# Side-chain replacements in a minibinder against a bacterial nitroreductase domain

The target is a bacterial nitroreductase domain-containing protein.

Target sequence: MELQQAIANRRSVKKFKRDMHIDDALLYQAIEKAADAPNHGMREPWRVVHVPKDRLGDMSKDISKFAFPNELDKQQCHYDAVTKLGGMLLLILKTDPRQRQNDENYFAFGAYAQNLMLLLYEAGIGTCWKSPLYIYDPKVRKTLGIKKDEVLAGFLYLTDLEEDMPKAPRKNRNLITLY

Starting binder sequence: EDIISSFSKSEIKEIIALLKKLIELLENGGGNDEEIIDIIIEILKYLFKTGNHSEAFEEIKMDLFQIMEDIDDYNTEEILDVAKEFLDMLEKQQ

Predicted starting complex, target first:
Amino acid sequence: MELQQAIANRRSVKKFKRDMHIDDALLYQAIEKAADAPNHGMREPWRVVHVPKDRLGDMSKDISKFAFPNELDKQQCHYDAVTKLGGMLLLILKTDPRQRQNDENYFAFGAYAQNLMLLLYEAGIGTCWKSPLYIYDPKVRKTLGIKKDEVLAGFLYLTDLEEDMPKAPRKNRNLITLY
Amino acid sequence: EDIISSFSKSEIKEIIALLKKLIELLENGGGNDEEIIDIIIEILKYLFKTGNHSEAFEEIKMDLFQIMEDIDDYNTEEILDVAKEFLDMLEKQQ
Repeated sequence: MELQQAIANRRSVKKFKRDMHIDDALLYQAIEKAADAPNHGMREPWRVVHVPKDRLGDMSKDISKFAFPNELDKQQCHYDAVTKLGGMLLLILKTDPRQRQNDENYFAFGAYAQNLMLLLYEAGIGTCWKSPLYIYDPKVRKTLGIKKDEVLAGFLYLTDLEEDMPKAPRKNRNLITLY
Repeated sequence: EDIISSFSKSEIKEIIALLKKLIELLENGGGNDEEIIDIIIEILKYLFKTGNHSEAFEEIKMDLFQIMEDIDDYNTEEILDVAKEFLDMLEKQQ
């Protein structure tokens, strides 16, 4: 697959209606190859937790009671949605107490995540990076094993890639100026 | 199976009014995220109260839930598509 084609055609897949099988070897290969992302200081400020398909229901039950307290209908909707996926990745960023290094870690994490999504696209795996506000909830973070010096950057939903929807047009047309 | 049989005529009228309000808000330059979420939550309150539903109805409920869960993941056109699909479904069954 040509690089420019992957960049142009990769999109967030938002219709999670199909059961699919994900080849773990392809998935783990993409996760490892994405680590070639540039990262200042070689801090490699990323880690990934794989929630395989047969554990998605357990993960949903573990966190949705904190995400939607006393809202059983929303908890059930979360369960129904995520159990249709082929799997999920928890995307986890390592912070730094020094402001400059922390900013650099965020930049590096963005590069890693884009590498990962492009590699998964090439492998025929659709992705959607979800970042609902409850990723900051202390009980959700604790349940998912997020450490004090880490940020849960979100959930990478893994699904089928047969959606033929056009990408939203980019609106920032004045991104280049001369010095 | 039939969305109309799941709701009273009064409930259908209220859901249609909420959908039209949401569509108008989004088409007229968009409201803020809080306004959009509030309308979606009101619609979802009706959808959670009903029993067994058609596959099409369950898909709409799931789409609205996911928008409410992470609204920043959706652009205006995506939210409009869901709202217009549901409105069309309700109006065709009346």

All structures and effects described here come from computational prediction, and none has been confirmed by experiment.

## Trial 1: F48Y, F65K and D73L

With F48Y, F65K and D73L, predicted binding drops sharply. In the starting binder, Phe48 on helix 2 rests against the target's Asp73, Lys74 and Cys77, and Phe65 on helix 3 against its Phe68, Lys74, Cys77 and His78. The binder's loop residue Asp73 forms a salt bridge with target Lys130 and a backbone hydrogen bond to target Lys14.

The variant has no reliable placement on the target. A charged lysine in the aromatic site of Phe65 is a plausible cause, but the three effects cannot be separated. The starting design stays.

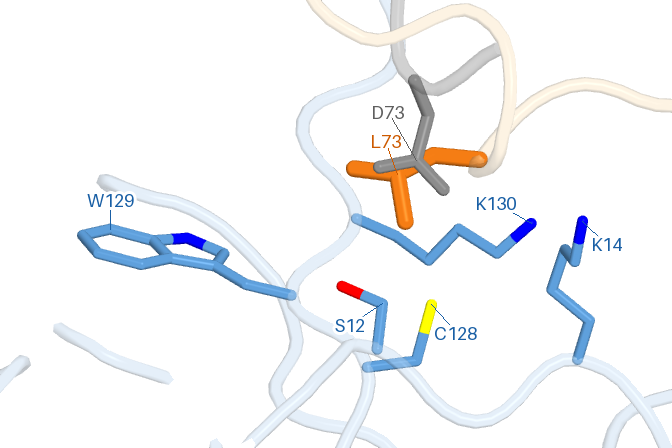
D73L near target Lys14, Trp129 and Lys130, with the old side chain in gray, the new one in orange and target residues in blue. These views use one predicted model apiece and draw its polar contacts as dashes; only those that persist from model to model count as bonds in the text.

## Trial 2: Y74K

Versus the best design so far, the Y74K variant is probably a much weaker binder. The binder's loop residue Tyr74 lies against target Lys14 and hydrogen bonds to target Lys130. With lysine there, the complex cannot be modelled with confidence. The replacement likely removes a useful ring surface while bringing positive charge near two lysines. Tyr74 is kept.

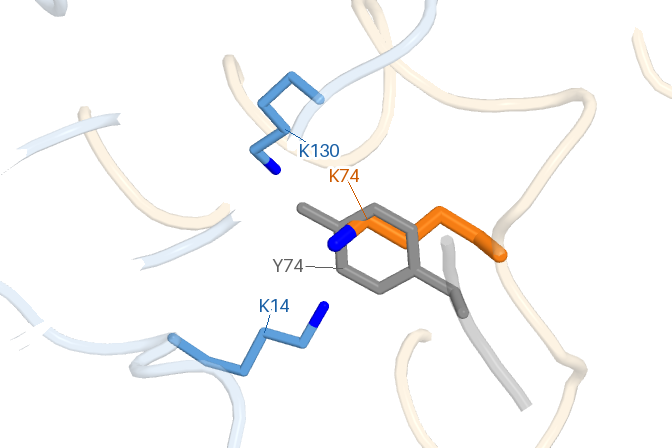
Y74K beside target Lys14 and Lys130.

## Trial 3: F65W, Y74W and E78Q

Together, F65W, Y74W and E78Q are likely detrimental to binding. The binder's Trp65 keeps most of the phenylalanine's neighbours but trades target Lys74 for Ala81. Trp74 still covers target Lys14, without the tyrosine's hydrogen bond. On helix 4, Glu78 has salt bridges to target Arg11 and Lys14, whereas neutral Gln78 only rests against target Met165.

The binder's Asp73 gains a salt bridge to Lys14, and its Asp70 packs less against target Ser131. Losing the charge at 78 may account for the decline, though the larger ring at 65 could contribute. The set is discarded.

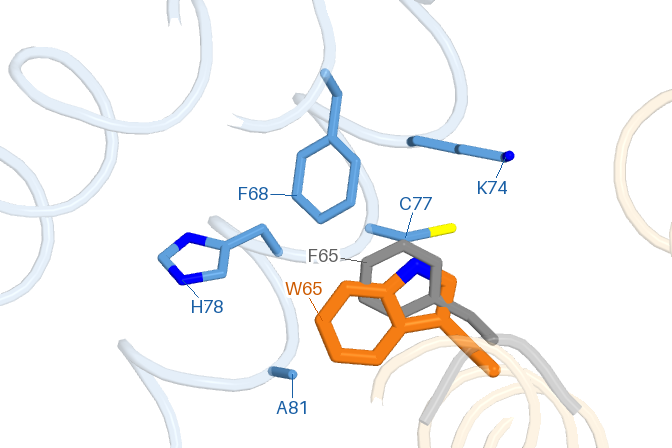
F65W among target Phe68, Lys74, Cys77, His78 and Ala81.

## Trial 4: D70E

With D70E, modelled binding holds about steady. The binder's loop residue Asp70 sits against target Ser131 and Pro132 and hydrogen bonds to the Ser131 backbone. The longer glutamate preserves these contacts, adds another hydrogen bond to Ser131 and reaches target Lys130, while the binder's Tyr74 loses its bond to that lysine. Either acid appears to fit, and Asp70 stays.

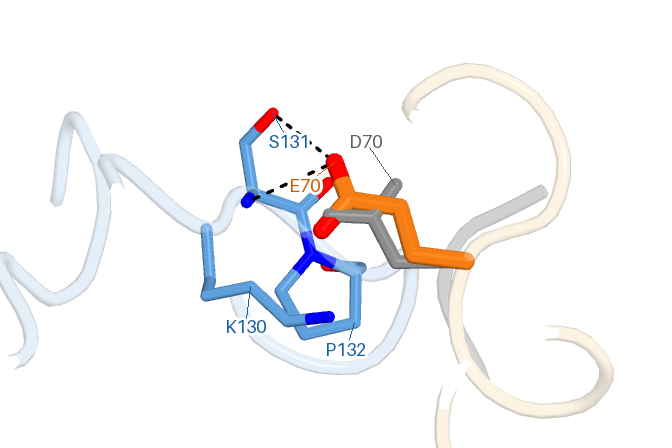
D70E next to target Lys130, Ser131 and Pro132.

## Trial 5: E69M

The E69M variant probably binds far more weakly than the best design so far. Glu69, on binder helix 3, lies against target Pro132 and Tyr134 and hydrogen bonds to the tyrosine. The methionine variant yields no trustworthy bound structure. Methionine has similar reach but no carboxylate, which suggests that this site needs the polar, charged tip as well as the packing. Glu69 is kept.

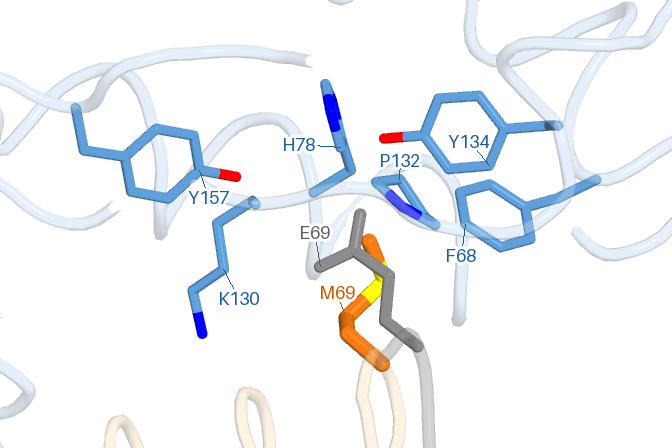
E69M with target Phe68, Lys130, Pro132 and Tyr134.

## Trial 6: D73N

D73N is likely beneficial for binding. The binder's Asn73 keeps the backbone hydrogen bond to target Lys14 and gives up the aspartate's salt bridge to target Lys130. That lysine now pairs with the binder's Glu69, and its hydrogen bond to the binder's Tyr74 disappears.

One reading is that neutralizing position 73, with little change in shape, frees Lys130 for a better-placed acid. Removing a salt bridge can help when another forms in its place. This variant becomes the best design so far.

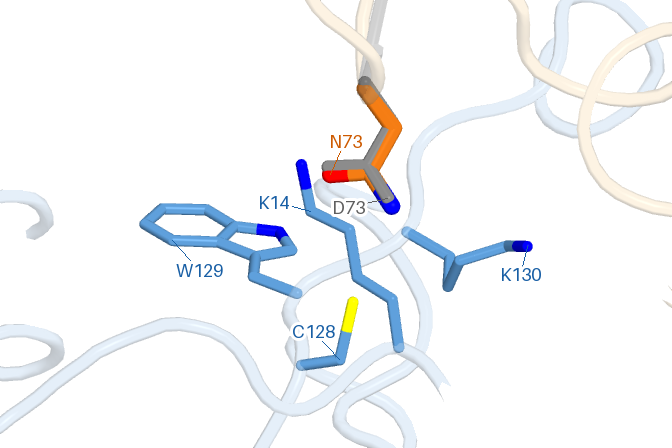
D73N near target Lys14, Cys128, Trp129 and Lys130.

## Trial 7: F65D, Y74R and E78K

With F65D, Y74R and E78K, computed binding falls steeply, and no dependable binding position emerges. Aspartate removes the binder's ring from the patch around target Phe68 and His78. Arginine brings positive charge to the position beside target Lys14, and lysine reverses the charge that pairs with target Arg11 and Lys14. Any of these could be damaging, and none is carried forward.

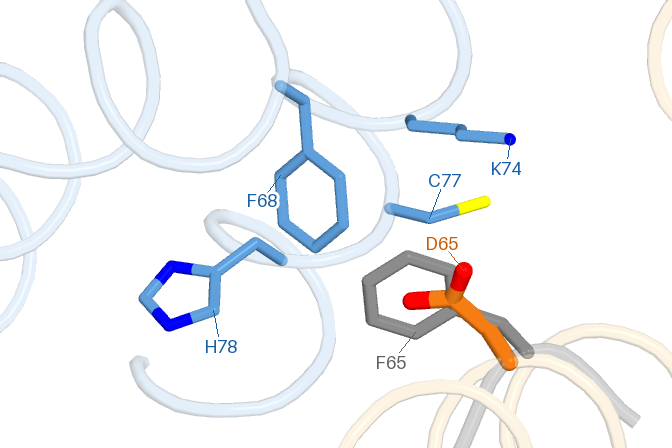
F65D overlaid on the earlier design's pose, with target Phe68, Lys74, Cys77 and His78.

## Trial 8: I41E, M62Q and Y74W

Versus the best design so far, the variant with I41E, M62Q and Y74W is probably the stronger binder. On binder helix 2, Ile41 only grazes target Lys74, whereas Glu41 forms a salt bridge with it. On helix 3, Met62 leans on target Asp80 and Ala81, while Gln62 instead hydrogen bonds to the backbone of target Cys77.

The binder's Trp74 spans target Lys14 and Met165, where tyrosine reaches only the lysine. Its Glu78 shifts its packing from Lys14 to Met165 and keeps both salt bridges. The new charge pair and broader ring are plausible gains, but no replacement is isolated. Y74W also appears in trial 3, so it does not ensure improvement. All three are carried forward.

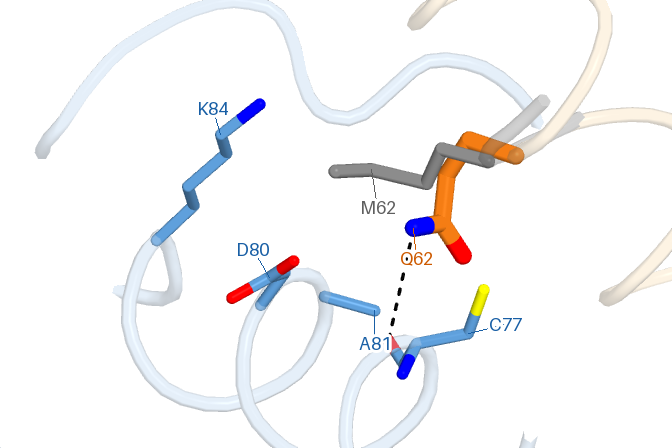
M62Q beside target Cys77, Asp80, Ala81 and Lys84.

## Trial 9: S8T

S8T is likely neutral for binding. Neither serine nor threonine at this binder loop position makes lasting contact with the target, so the extra methyl group has no evident role there. Ser8 stays.

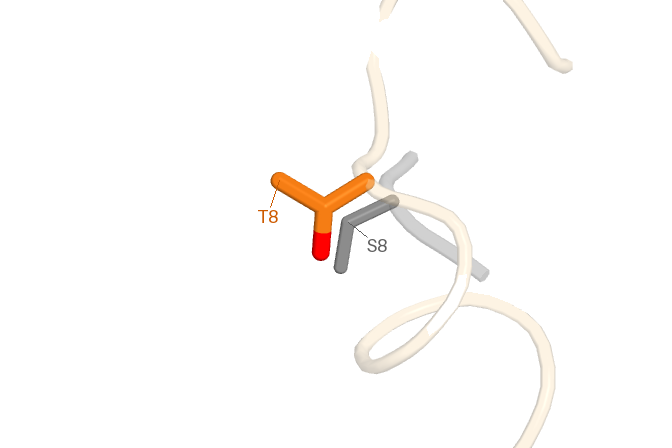
S8T, with no target residue close enough to be drawn.

## Trial 10: F48N, F65V and E69Y

With F48N, F65V and E69Y, predicted binding drops heavily. Asparagine and valine are too small to reproduce the binder's two phenyl rings against the target helix bearing Lys74 and Cys77. Tyrosine cannot replace the salt bridge from Glu69 to target Lys130. The variant finds no convincing placement, leaving the individual costs unknown, and is set aside.

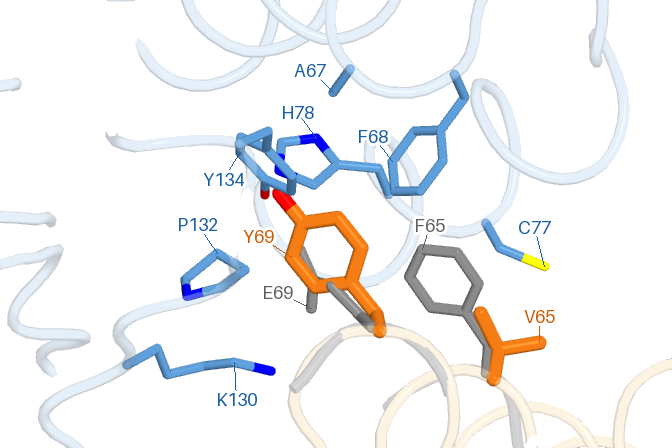
E69Y and F65V overlaid on the earlier design's pose, with target Phe68, Cys77, His78, Lys130 and Tyr134.

## Trial 11: E1G, E59D and Q62L

The variant with E1G, E59D and Q62L probably binds about as well as the best design so far. Binder position 1 has no persistent target contact in either form. On helix 3, Glu59 pairs with target Lys15, while the shorter Asp59 pairs with target Lys84. Leu62 exchanges the glutamine's hydrogen bond for packing against target Cys77, Asp80 and Lys84. These look like even trades, and none is adopted.

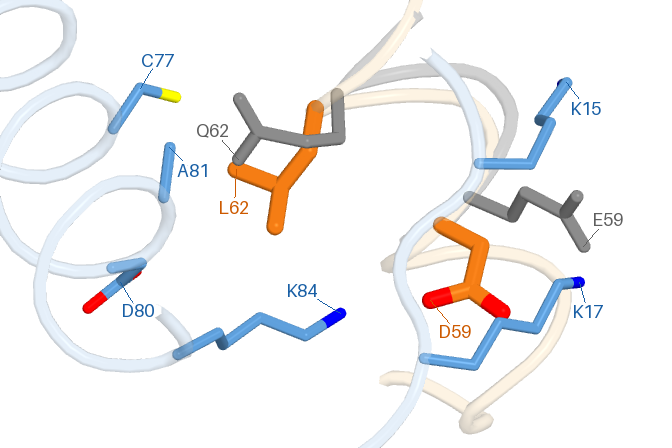
Q62L and E59D with target Lys15, Cys77, Asp80 and Lys84.

## Trial 12: E41D, D70N and N73Y

E41D, D70N and N73Y are together likely detrimental to binding. The binder's Asp41 keeps the salt bridge to target Lys74. Asn70 keeps the hydrogen bond to the target's Ser131 backbone and also touches Lys130. Tyr73 retains its backbone bond to target Lys14, packs against Ser12, Lys14, Cys128 and Trp129, and adds hydrogen bonds to Ser12 and the Trp129 backbone.

Elsewhere, the binder's Glu78 regains packing on Lys14, and its Gln66 loses a hydrogen bond to Lys130. The contacts, richer overall, do not explain the decline. The set is discarded.

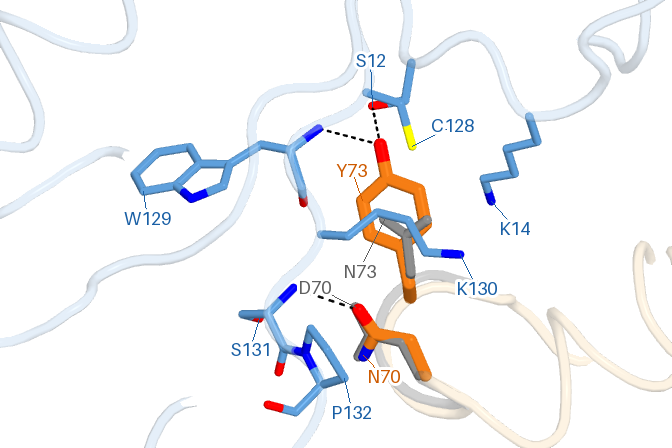
N73Y and D70N near target Ser12, Lys14, Trp129, Lys130 and Ser131.

## Trial 13: E59K, E69L and D70Y

With E59K, E69L and D70Y, modelled binding falls a long way. The binder's Lys59 puts like charge beside target Lys15, and the binder's Asp63 also loses its salt bridge to that lysine. Leu69 touches target Phe68 but gives up the bonds to Lys130 and Tyr134. Tyr70 packs against target Lys130 and Pro132 and hydrogen bonds to Tyr157 in place of the Ser131 backbone.

The binder's Asn73 gains a bond to the target's Trp129 backbone, but that probably cannot offset losing three acids from a lysine-rich interface. The best design so far is unchanged.

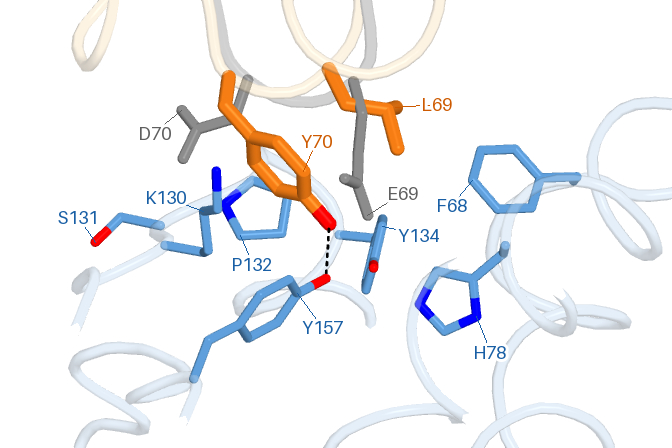
D70Y and E69L with target Phe68, Lys130, Ser131, Tyr134 and Tyr157.

## Trial 14: D70E

Made this time on the current best design, the D70E variant is probably an equally good binder. As in trial 4, the binder's Glu70 keeps the aspartate's contacts, reaches target Lys130 and adds a hydrogen bond to target Ser131. The extra contacts again bring no clear predicted gain, and Asp70 stays.

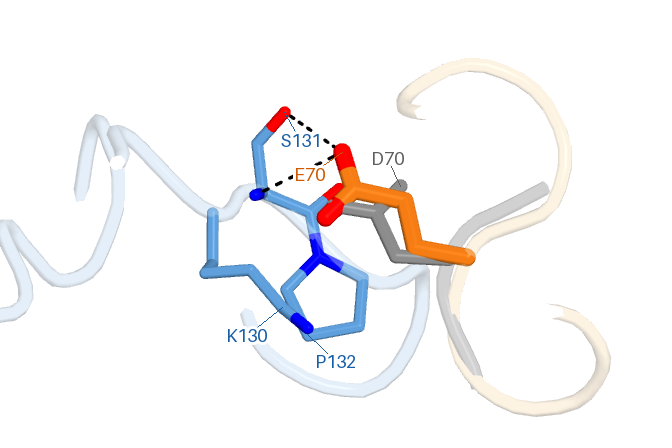
D70E beside target Lys130, Ser131 and Pro132.

## Trial 15: A17S

A17S is likely neutral for binding. This position on binder helix 1 does not consistently touch the target with either side chain, so the added hydroxyl has no partner there. Ala17 is kept.

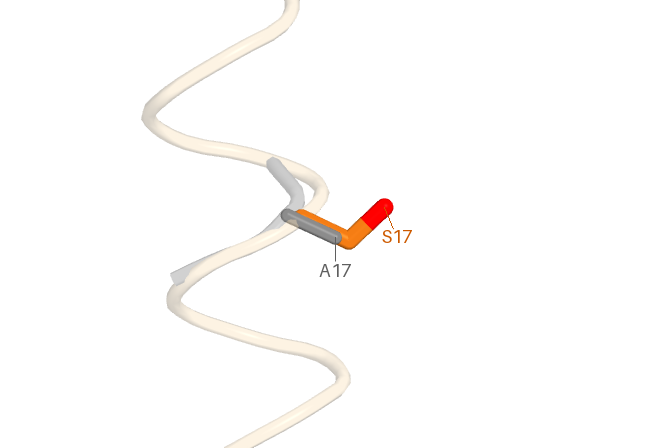
A17S, with no target residue near enough to show.

## Trial 16: F48W, E69L and E78R

With F48W, E69L and E78R, computed binding drops sharply. The binder's Trp48 still rests against target Asp73 and Lys74 but loses Cys77. Leu69 packs against target Phe68, Pro132 and Tyr134 without the glutamate's polar bonds. Arg78 touches target Lys14 and pairs with Glu163, but forfeits both original salt bridges and sits near the like charge of Arg11.

The binder's Asp70 gains contact with target Lys130, and its Asn73 bonds to the Trp129 backbone. Losing the acids at 69 and 78 is the likeliest explanation, in line with E69M alone. None of the three is adopted.

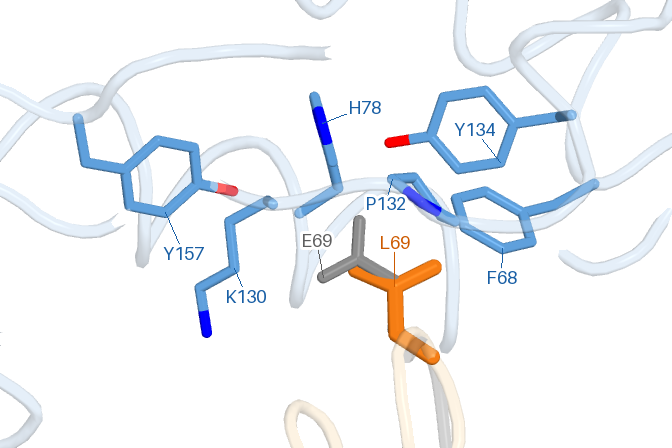
E69L among target Phe68, Lys130, Pro132 and Tyr134.

## Trial 17: Q62L

The Q62L variant probably binds about as well as the best design so far. The binder's Leu62 again replaces the hydrogen bond to the target's Cys77 backbone with packing against Cys77, Asp80 and Lys84. Tested alone, the replacement suggests that this hydrogen bond is dispensable when packing takes its place. Gln62 stays.

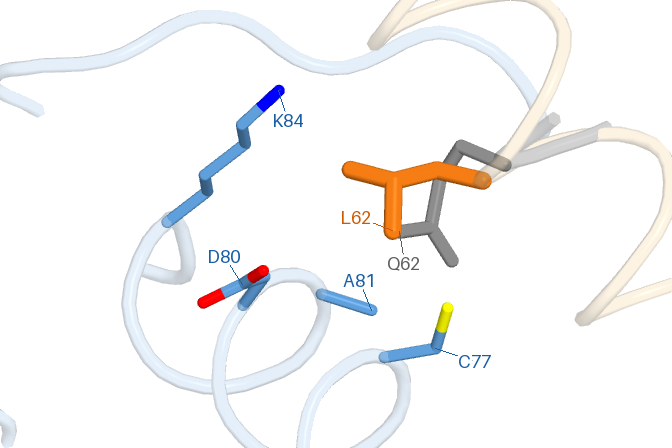
Q62L with target Cys77, Asp80, Ala81 and Lys84.

## The final design and what the predictions favor

The best design overall comes from trial 8 and carries I41E, M62Q, D73N and Y74W. It is predicted to bind far better than the starting design, with a confidently modelled interface.

Final binder sequence: EDIISSFSKSEIKEIIALLKKLIELLENGGGNDEEIIDIIEEILKYLFKTGNHSEAFEEIKQDLFQIMEDIDNWNTEEILDVAKEFLDMLEKQQ

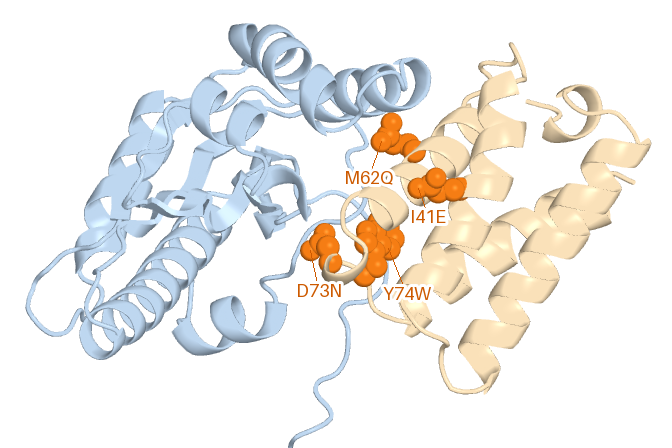
The whole final complex, with the target in pale blue, the binder in pale orange and side chains that differ from the start as orange spheres.

The predictions favor a binder that meets this target's positive charges with well-placed acids. The clearest case is the binder's Glu69, which engages target Lys130 and Tyr134. Glu78 pairs with target Arg11 and Lys14, Glu59 and Asp63 with target Lys15, and Glu41 with target Lys74, although none of these is tested alone. At binder position 73, neutral asparagine is preferred to aspartate.

The predictions also favor aromatic rings at three binder positions. Phe48 and Phe65 cover the target helix around Lys74 and Cys77, and every variant altering either fares worse, always alongside other replacements. Position 74 suits tyrosine or tryptophan against target Lys14. There is more freedom at 62, which takes glutamine or leucine, and at 70, which takes either acid. Small changes at 1, 8 and 17 appear to matter little.

The changes to avoid are a hydrophobic residue at 69, positive charge at 74 and probably at 59 and 78, and small or charged substitutes for the two phenylalanines. Extra contacts alone do not ensure better predicted binding.